Q: The target is the dinitrogenase iron-molybdenum cofactor protein from Slackia.

Target sequence: MTETIAIPYDNGNIDQHFGHAAQYKIYDVENGAITASRVIEDEGEGHARKIATMLGLGVTTVICGGIGMPAIEGMQKKDVEIYTSISGDADEAVKKYLSGDLPHIIKGHTHGAGGCHHEH

Starting minibinder: SKKMEAKAYIKEARPLYKKARKMIIESYARGNAKQKIFYKNAGEFLEEFYDKVMNADLDKVDDELLDDMEYLVNDLKFDLVWLKKNPN

Backbone model:
Amino acid sequence: MTETIAIPYDNGNIDQHFGHAAQYKIYDVENGAITASRVIEDEGEGHARKIATMLGLGVTTVICGGIGMPAIEGMQKKDVEIYTSISGDADEAVKKYLSGDLPHIIKGHTHGAGGCHHEH
Amino acid sequence: SKKMEAKAYIKEARPLYKKARKMIIESYARGNAKQKIFYKNAGEFLEEFYDKVMNADLDKVDDELLDDMEYLVNDLKFDLVWLKKNPN
């Protein structure tokens, strides 16, 4: 069984702003074990193109902190599993995911810090 | 009012979406196999969310819908910046 996990990434930690993250860490998983990982650059913003990029890489699971509901819905429609509201060390989050210990929270944020902030 | 805010977001989103859709279609047409998959997926995401906004019941607007509309407008702006910098 193979999986590809993407995490918005900032210097070892999960970047808390999915659509604003400049980097993503991609984990290849076979039979419940990480077989490779790499950090890719994806500067700039734009949820549609970032989601399209991840789909093109074969991403099956996203583990992230803050993310908007439209991005959650778009990924779910493409059968990407998503874990939201996760913080801390990215590698540890993947370990918890693989052991079944990562909380499965699907929650979008609204008016966020990190590029979605708006006057109203 | 929430209805007036929703109308304002719709008015702002329409020209942004029209331009983004045109650029995505043109890039799709010029793209190789990988690029076609990319632009198809990006286009489907934007089209679905745009249609959700355009089909909203303006007599039943709540904060969740307004947040989705704001998200769409901002995402269109950011995607357009990227599309202009990265023509296929």
């Amino acid at each position: 069984m193979t999986e590809t996990i993407a995490i918005p990434y900032d210097n070892g930690n999960i970047d808390q702003h999915f659509g604003h993250a400049a980097q993503y860490k991609i984990y290849d998983v076979e039979n419940g074990a990480i077989t490779a990982s790499r950090v890719i650059e994806d500067e700039g913003e734009g949820h549609a193109r970032k989601i399209a990029t991840m789909l093109g890489l074969g991403v099956t699971t996203v583990i992230c902190g803050g993310i908007g509901m439209p991005a959650i819905e778009g990924m779910q429609k493409k059968d990407v599993e998503i874990y939201t509201s996760i913080s801390g060390d990215a590698d540890e989050a993947v370990k918890k995911y693989l052991s079944g210990d990562l909380p499965h929270i699907i929650k979008g944020h609204t008016h966020g810090a990190g590029g979605c902030h708006h006057e109203h | 009012s929430k209805k007036m805010e929703a109308k304002a977001y719709i008015k702002e989103a329409r020209p942004l979406y029209k331009k983004a859709r045109k650029m995505i279609i043109e890039s799709y047409a010029r793209g190789n196999a990988k690029q076609k998959i990319f632009y198809k997926n990006a286009g489907e995401f934007l089209e679905e969310f745009y249609d959700k906004v355009m089909n909203a019941d303006l007599d039943k607007v709540d904060d969740e819908l307004l947040d989705d509309m704001e998200y769409l407008v901002n995402d269109l702006k950011f995607d357009l910046v990227w599309l202009k910098k990265n023509p296929n």

A: All structures and outcomes discussed here are a model's predictions, plausible but not verified by measurement.

Q: What happens when the binder takes N74D, D75E and D79T together, in its third helix?

A: The predicted effect is negative. In the starting binder, Asn74 hydrogen-bonds to target His118, Asp75 to the backbone and side chain of target His47, and Asp79 rests against target Gly46. The variant cannot be placed reliably on the target, and no single substitution can be blamed.

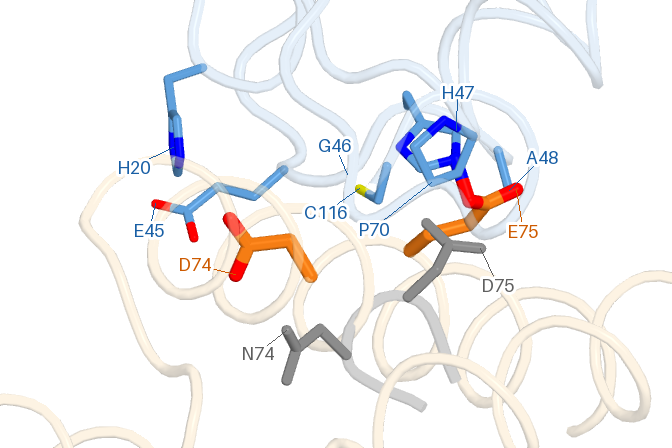
D75E and N74D near target Gly46, His47 and Ala48, with old side chains in gray, new ones in orange and target residues in blue. Dashes in these pictures mark polar contacts in a single prediction; some don't hold up in repeat predictions, and the text doesn't count them.

Q: What about E44M, E70S and N74Y?

A: By the model, this variant is less likely to bind than the start. Methionine cannot keep binder Glu44's salt bridge to target Lys78, while the other substitutions replace residues that reach target His118. With the new arrangement uncertain, any of these could be responsible.

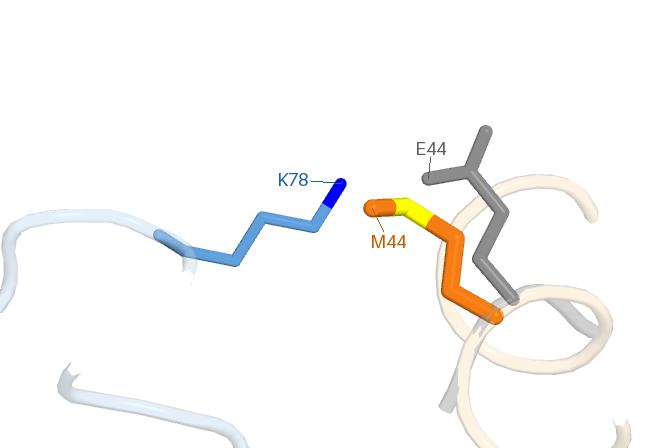
E44M beside target Lys78, with the variant overlaid on the earlier design's pose.

Q: And E70D alone?

A: Its predicted effect is also negative. Binder Glu70 only grazes target His118, yet shortening it by one carbon leaves no dependable docking. So slight a contact does not explain the result.

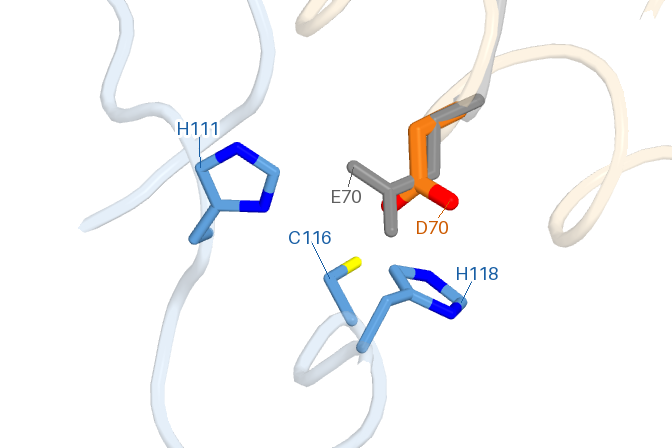
E70D laid onto the earlier pose, near target His111, Cys116 and His118.

Q: How does E70N fare?

A: The prediction is essentially unchanged, so the start remains the best design so far. Binder Asn70 brushes target Gly112 where glutamate brushed target His118. A negative charge seems unnecessary here.

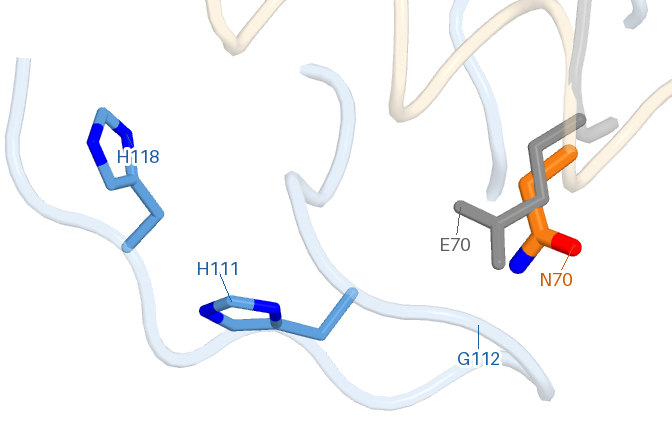
E70N with target His111, Gly112 and His118.

Q: What does E44D do in the second helix?

A: It is neutral in the model and is not kept. Binder Asp44 preserves the salt bridge to target Lys78 and also lies against that lysine, while binder Phe45 loses touch with target Pro70. Either acid apparently reaches the positive charge.

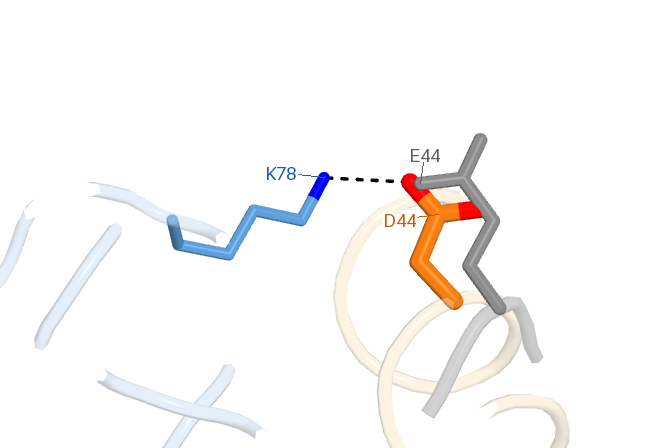
E44D next to target Lys78.

Q: Suppose F38Y is paired with D75F?

A: Binding becomes less likely, by the model. Binder Phe38 originally lies across target Arg49, Ala52 and Thr53, and the variant has no trustworthy placement to compare. A phenylalanine side chain cannot make binder Asp75's hydrogen bonds to target His47, a plausible cost, although the added hydroxyl at position 38 may matter too.

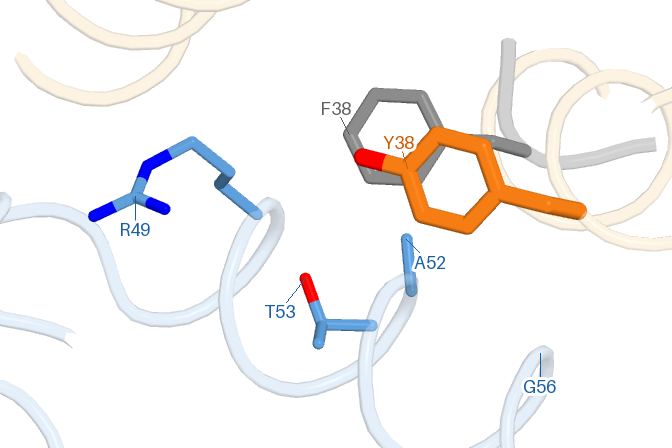
F38Y among target Arg49, Ala52, Thr53 and Gly56.

Q: What comes of E48F with Y71F?

A: The predicted effect is strongly positive, making this the best design so far. Binder Glu48 had a salt bridge to target Lys77; Phe48 instead lies along the target helix at Glu73, Gly74 and Lys77. Glycine has no side chain, so it probably leaves a hollow that a ring can cover.

Binder Phe71 gives up tyrosine's hydrogen bond to target His47, but still sits against that histidine and target Gly68 and Pro70, and adds target Ala71. Binder Phe45 also shifts from target Pro70 and Ala71 toward Leu55, Met75 and Lys78. Broader nonpolar contact may explain the gain, though neither substitution can be credited alone.

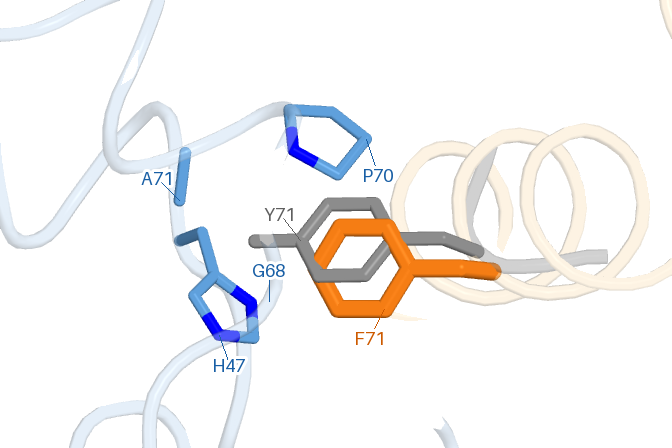
Y71F with target His47, Gly68, Pro70 and Ala71.

Q: With Phe48 and Phe71 now in the binder, what does D68S do?

A: It makes binding less likely in the model and is dropped. Binder Asp68 leaned on target Pro70, whereas serine makes no lasting contact. Binder Phe45 trades target Leu55, Met75 and Lys78 for His47, and binder Glu70 gains a hydrogen bond to target His118. The fit seems to shift, but which change is costly is unclear.

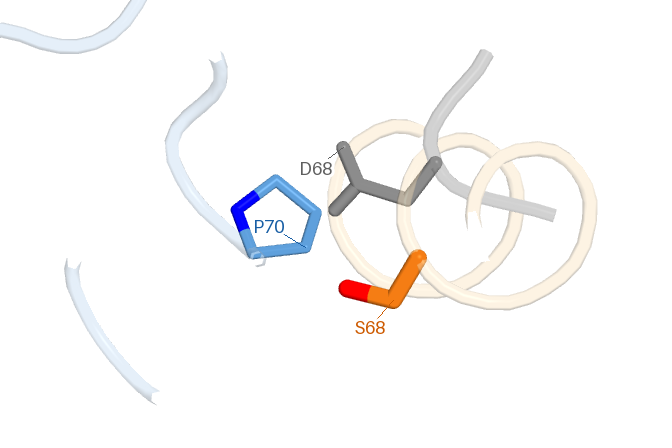
D68S beside target Pro70.

Q: How about N41F and D75E?

A: The model finds this variant far less likely to bind. In the best design so far, Asn41 fits against target Ala52 and Leu55, and Asp75 hydrogen-bonds to target His47 and the backbone of target Ala48. A bulky ring at binder position 41 might crowd the target helix, but without a credible structure or separate variants, that is conjecture.

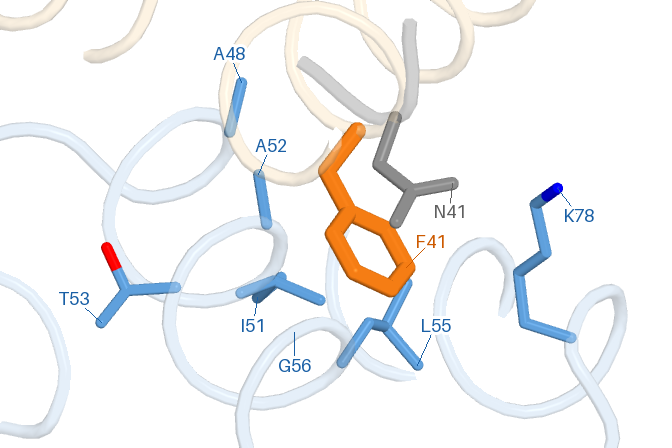
N41F superimposed on the earlier pose, near target Ile51, Ala52, Leu55 and Lys78.

Q: And the combination D75E, F78K and D79T?

A: It has a large negative predicted effect. All three binder positions face the target loop from Glu45 to His47. Binder Phe78 covered target Glu45, and binder Asp79 touched target Gly46 and Ala48 while hydrogen-bonding to the backbone of target Arg49. Lysine might seem a natural partner for the target's glutamate, but no convincing complex emerges, and the three effects cannot be separated here.

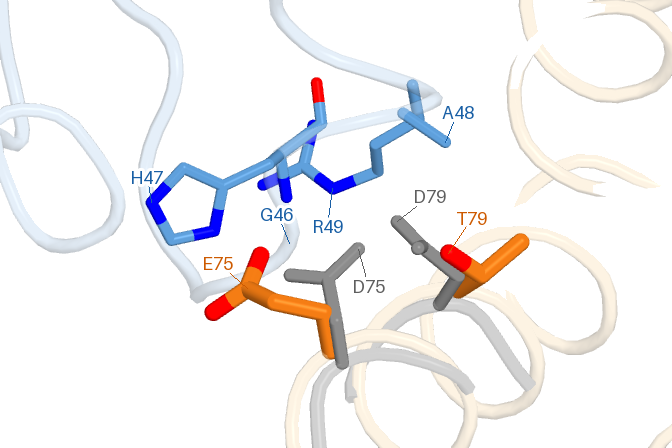
D75E and D79T overlaid on the earlier pose, with target Gly46, His47, Ala48 and Arg49.

Q: What is the effect of A42L?

A: The variant is more likely to bind, by the model, and becomes the best design so far. Binder Ala42 scarcely reached target Ala48 and Ala52, whereas leucine settles against target Ala48 and Arg49. The longer nonpolar side chain probably fills spare room between the helices. That appears to outweigh the packing lost between binder Phe49 and target His47, and between binder Asp79 and target Gly46 and Ala48.

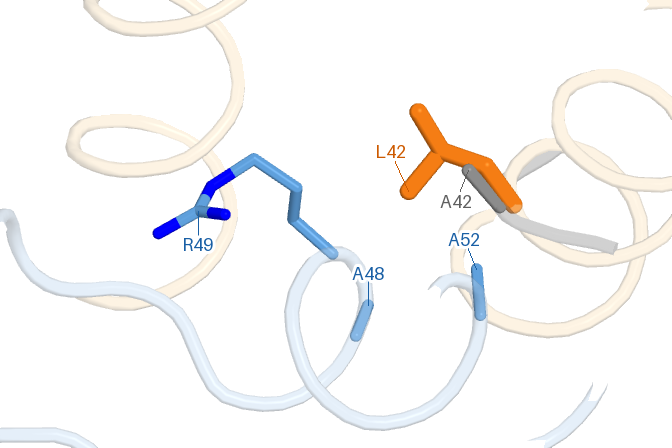
A42L facing target Ala48, Arg49 and Ala52.

Q: From there, what do L42P, F48L and W82K do?

A: Their predicted effect is strongly negative, and the binder's position becomes uncertain. Binder Leu42 and Trp82 both contacted target Arg49, while binder Phe48 covered target Gly74 and its neighbors. Proline tends to break helices, lysine could repel the arginine, and leucine offers less flat surface than phenylalanine. Each is a possible contributor.

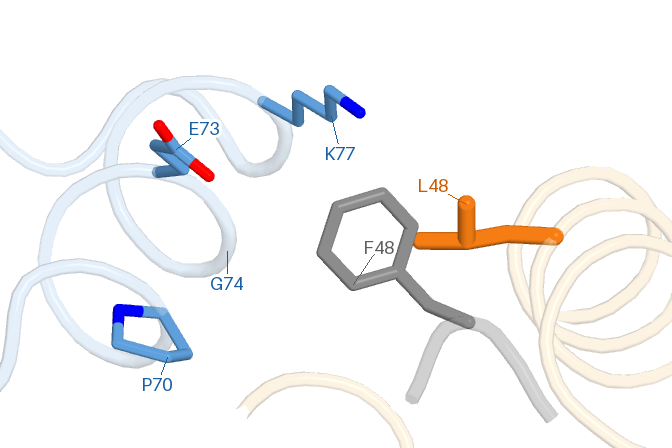
F48L with target Pro70, Glu73, Gly74 and Lys77.

Q: What about F38Y together with F45D?

A: Binding is much less likely, according to the model. Binder Phe45 nestled among target Ala48, Ile51, Gly74 and Met75, a nonpolar patch spanning two helices. Burying a charge there should be costly, which may be why no clear docking is found. However, F38Y has only appeared in unfavorable variants, so it cannot be cleared.

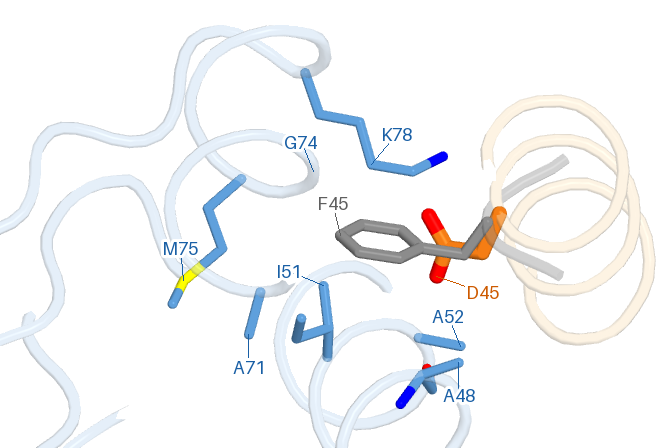
F45D amid target Ala48, Ile51, Gly74 and Met75.

Q: How do D68I and F78Y compare with the best design so far?

A: They leave the prediction about level and are not retained. Binder Tyr78 lies against target Glu45 as phenylalanine did. Binder Ile68 only skims target Pro70, and binder Phe71 loses target Ala71. This suggests that a hydroxyl fits at position 78 and that Asp68's closer contact is dispensable.

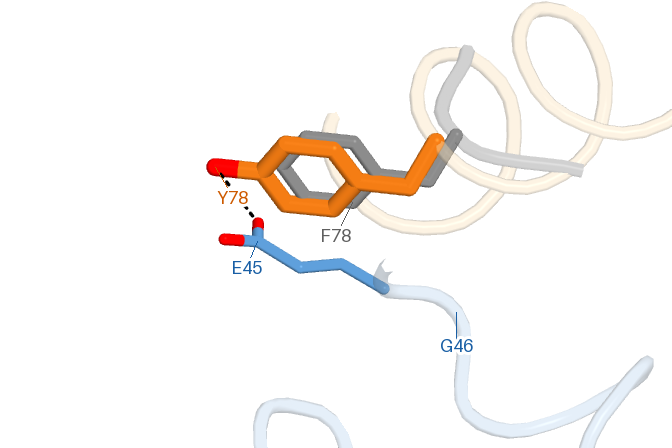
F78Y near target Glu45 and Gly46.

Q: What does D67T bring?

A: No appreciable change is predicted, so the binder keeps Asp67. The aspartate lightly touches target Thr110 and His111, while threonine hydrogen-bonds to that histidine's backbone. A bond to a loop may gain little if it merely replaces one to water.

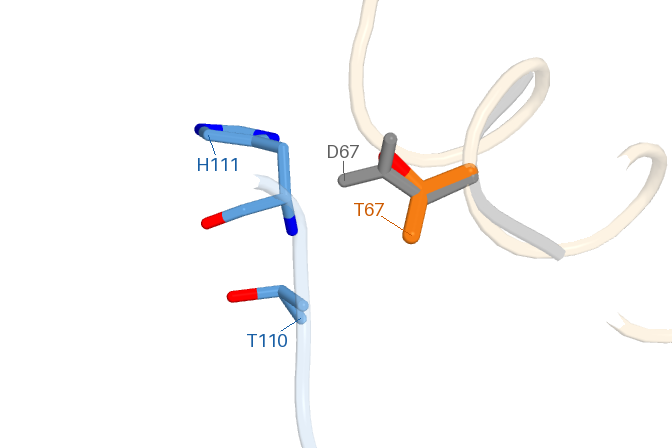
D67T beside target Thr110 and His111.

Q: And E5R, in the first helix?

A: The variant is about as likely to bind, by the model, and is set aside. Neither glutamate nor arginine at binder position 5 keeps contact with the target, which fits the indifference to charge reversal.

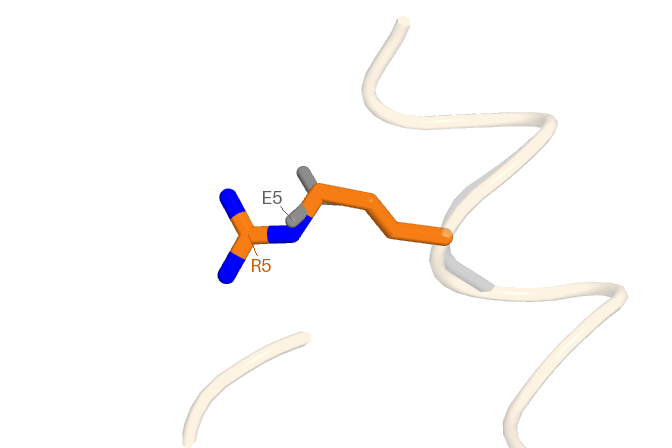
E5R, with no target residue close enough to be drawn.

Q: What if E5R is combined with D75E and D79T?

A: The predicted effect is positive, and all three enter the best design so far. Binder Arg5 stays off the interface. Binder Glu75 keeps aspartate's hydrogen bonds to target His47 and the backbone of target Ala48, while binder Thr79 gives up the bond to target Arg49's backbone and just grazes target Ala48.

Elsewhere, binder Phe49 gains target Gly74 as binder Phe48 loses it, binder Phe78 gains target Gly46, and binder Phe45 loses target Met75. Like charges separate at binder Lys40 and target Lys78, but approach at binder Asp68 and target Glu73.

Since E5R alone is neutral, the other two probably help by reseating the binder. That pair also occurs in unfavorable variants with N74D or F78K, casting suspicion on those partners, although those binders also lack Leu42 and Arg5.

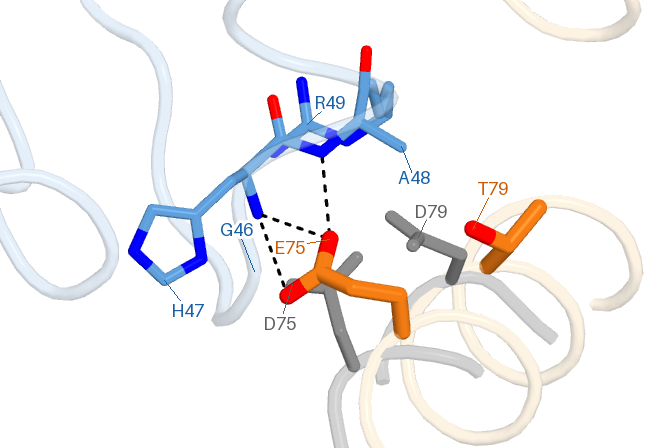
D75E and D79T with target Gly46, His47, Ala48 and Arg49.

Q: How does F38W with F48Y turn out?

A: The predicted effect is neutral, and neither is adopted. Both binder rings keep their packing partners, with Trp38 adding a hydrogen bond to target Thr53 and Tyr48 adding one to target Glu73. Binder Asn41 meanwhile loses its hydrogen bond to target Lys78, so gains and losses may cancel.

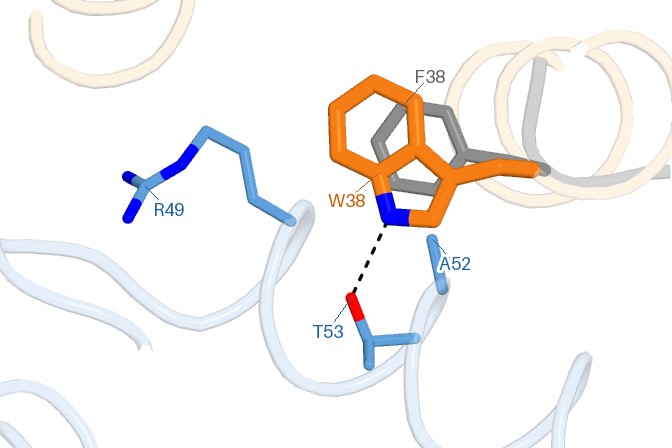
F38W against target Arg49, Ala52 and Thr53.

Q: Which design is best overall?

A: The one carrying E5R, A42L, E48F, Y71F, D75E and D79T. By the model, it is far more likely to bind than the start, and its interface is predicted with confidence.

Final sequence: SKKMRAKAYIKEARPLYKKARKMIIESYARGNAKQKIFYKNLGEFLEFFYDKVMNADLDKVDDELLDDMEFLVNELKFTLVWLKKNPN

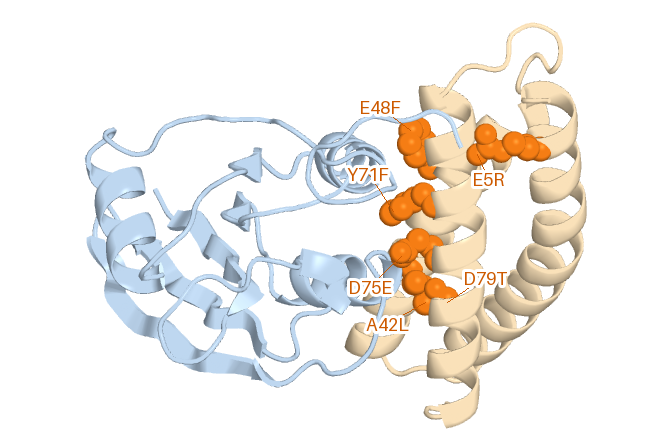
The whole final complex, with the target in pale blue, the binder in pale orange and side chains that differ from the start as orange spheres.

Q: What does this target want from a binder?

A: The predictions favor a broad nonpolar face on the binder's second and third helices. Binder Phe45 sits among target Ala48, Ile51 and Gly74. On one side, binder Phe38, Leu42, Leu46 and Trp82 cover the target helix from Ala48 to Thr53. On the other, binder Phe48, Phe49 and Phe71 cover the target helix from Pro70 to Lys77. Leucine at 42 has support on its own, and the rings at 48 and 71 as a pair.

At the target loop, the model favors an acid at binder position 75 to accept hydrogen bonds from target His47 and Ala48, best as glutamate alongside Thr79, and an aromatic ring at 78 against target Glu45. Complementary charges border the face, with an acid at binder position 44 meeting target Lys78 and binder Lys52 meeting target Glu73.

The predictions argue against serine at binder position 68 and aspartate at 70. Less certainly, because they come with other substitutions, they discourage a charge at 45, proline at 42, phenylalanine at 41 or 75, lysine at 78 or 82, and replacing Asn74. Extra hydrogen bonds around the edge bring little predicted benefit compared with well-fitted nonpolar side chains.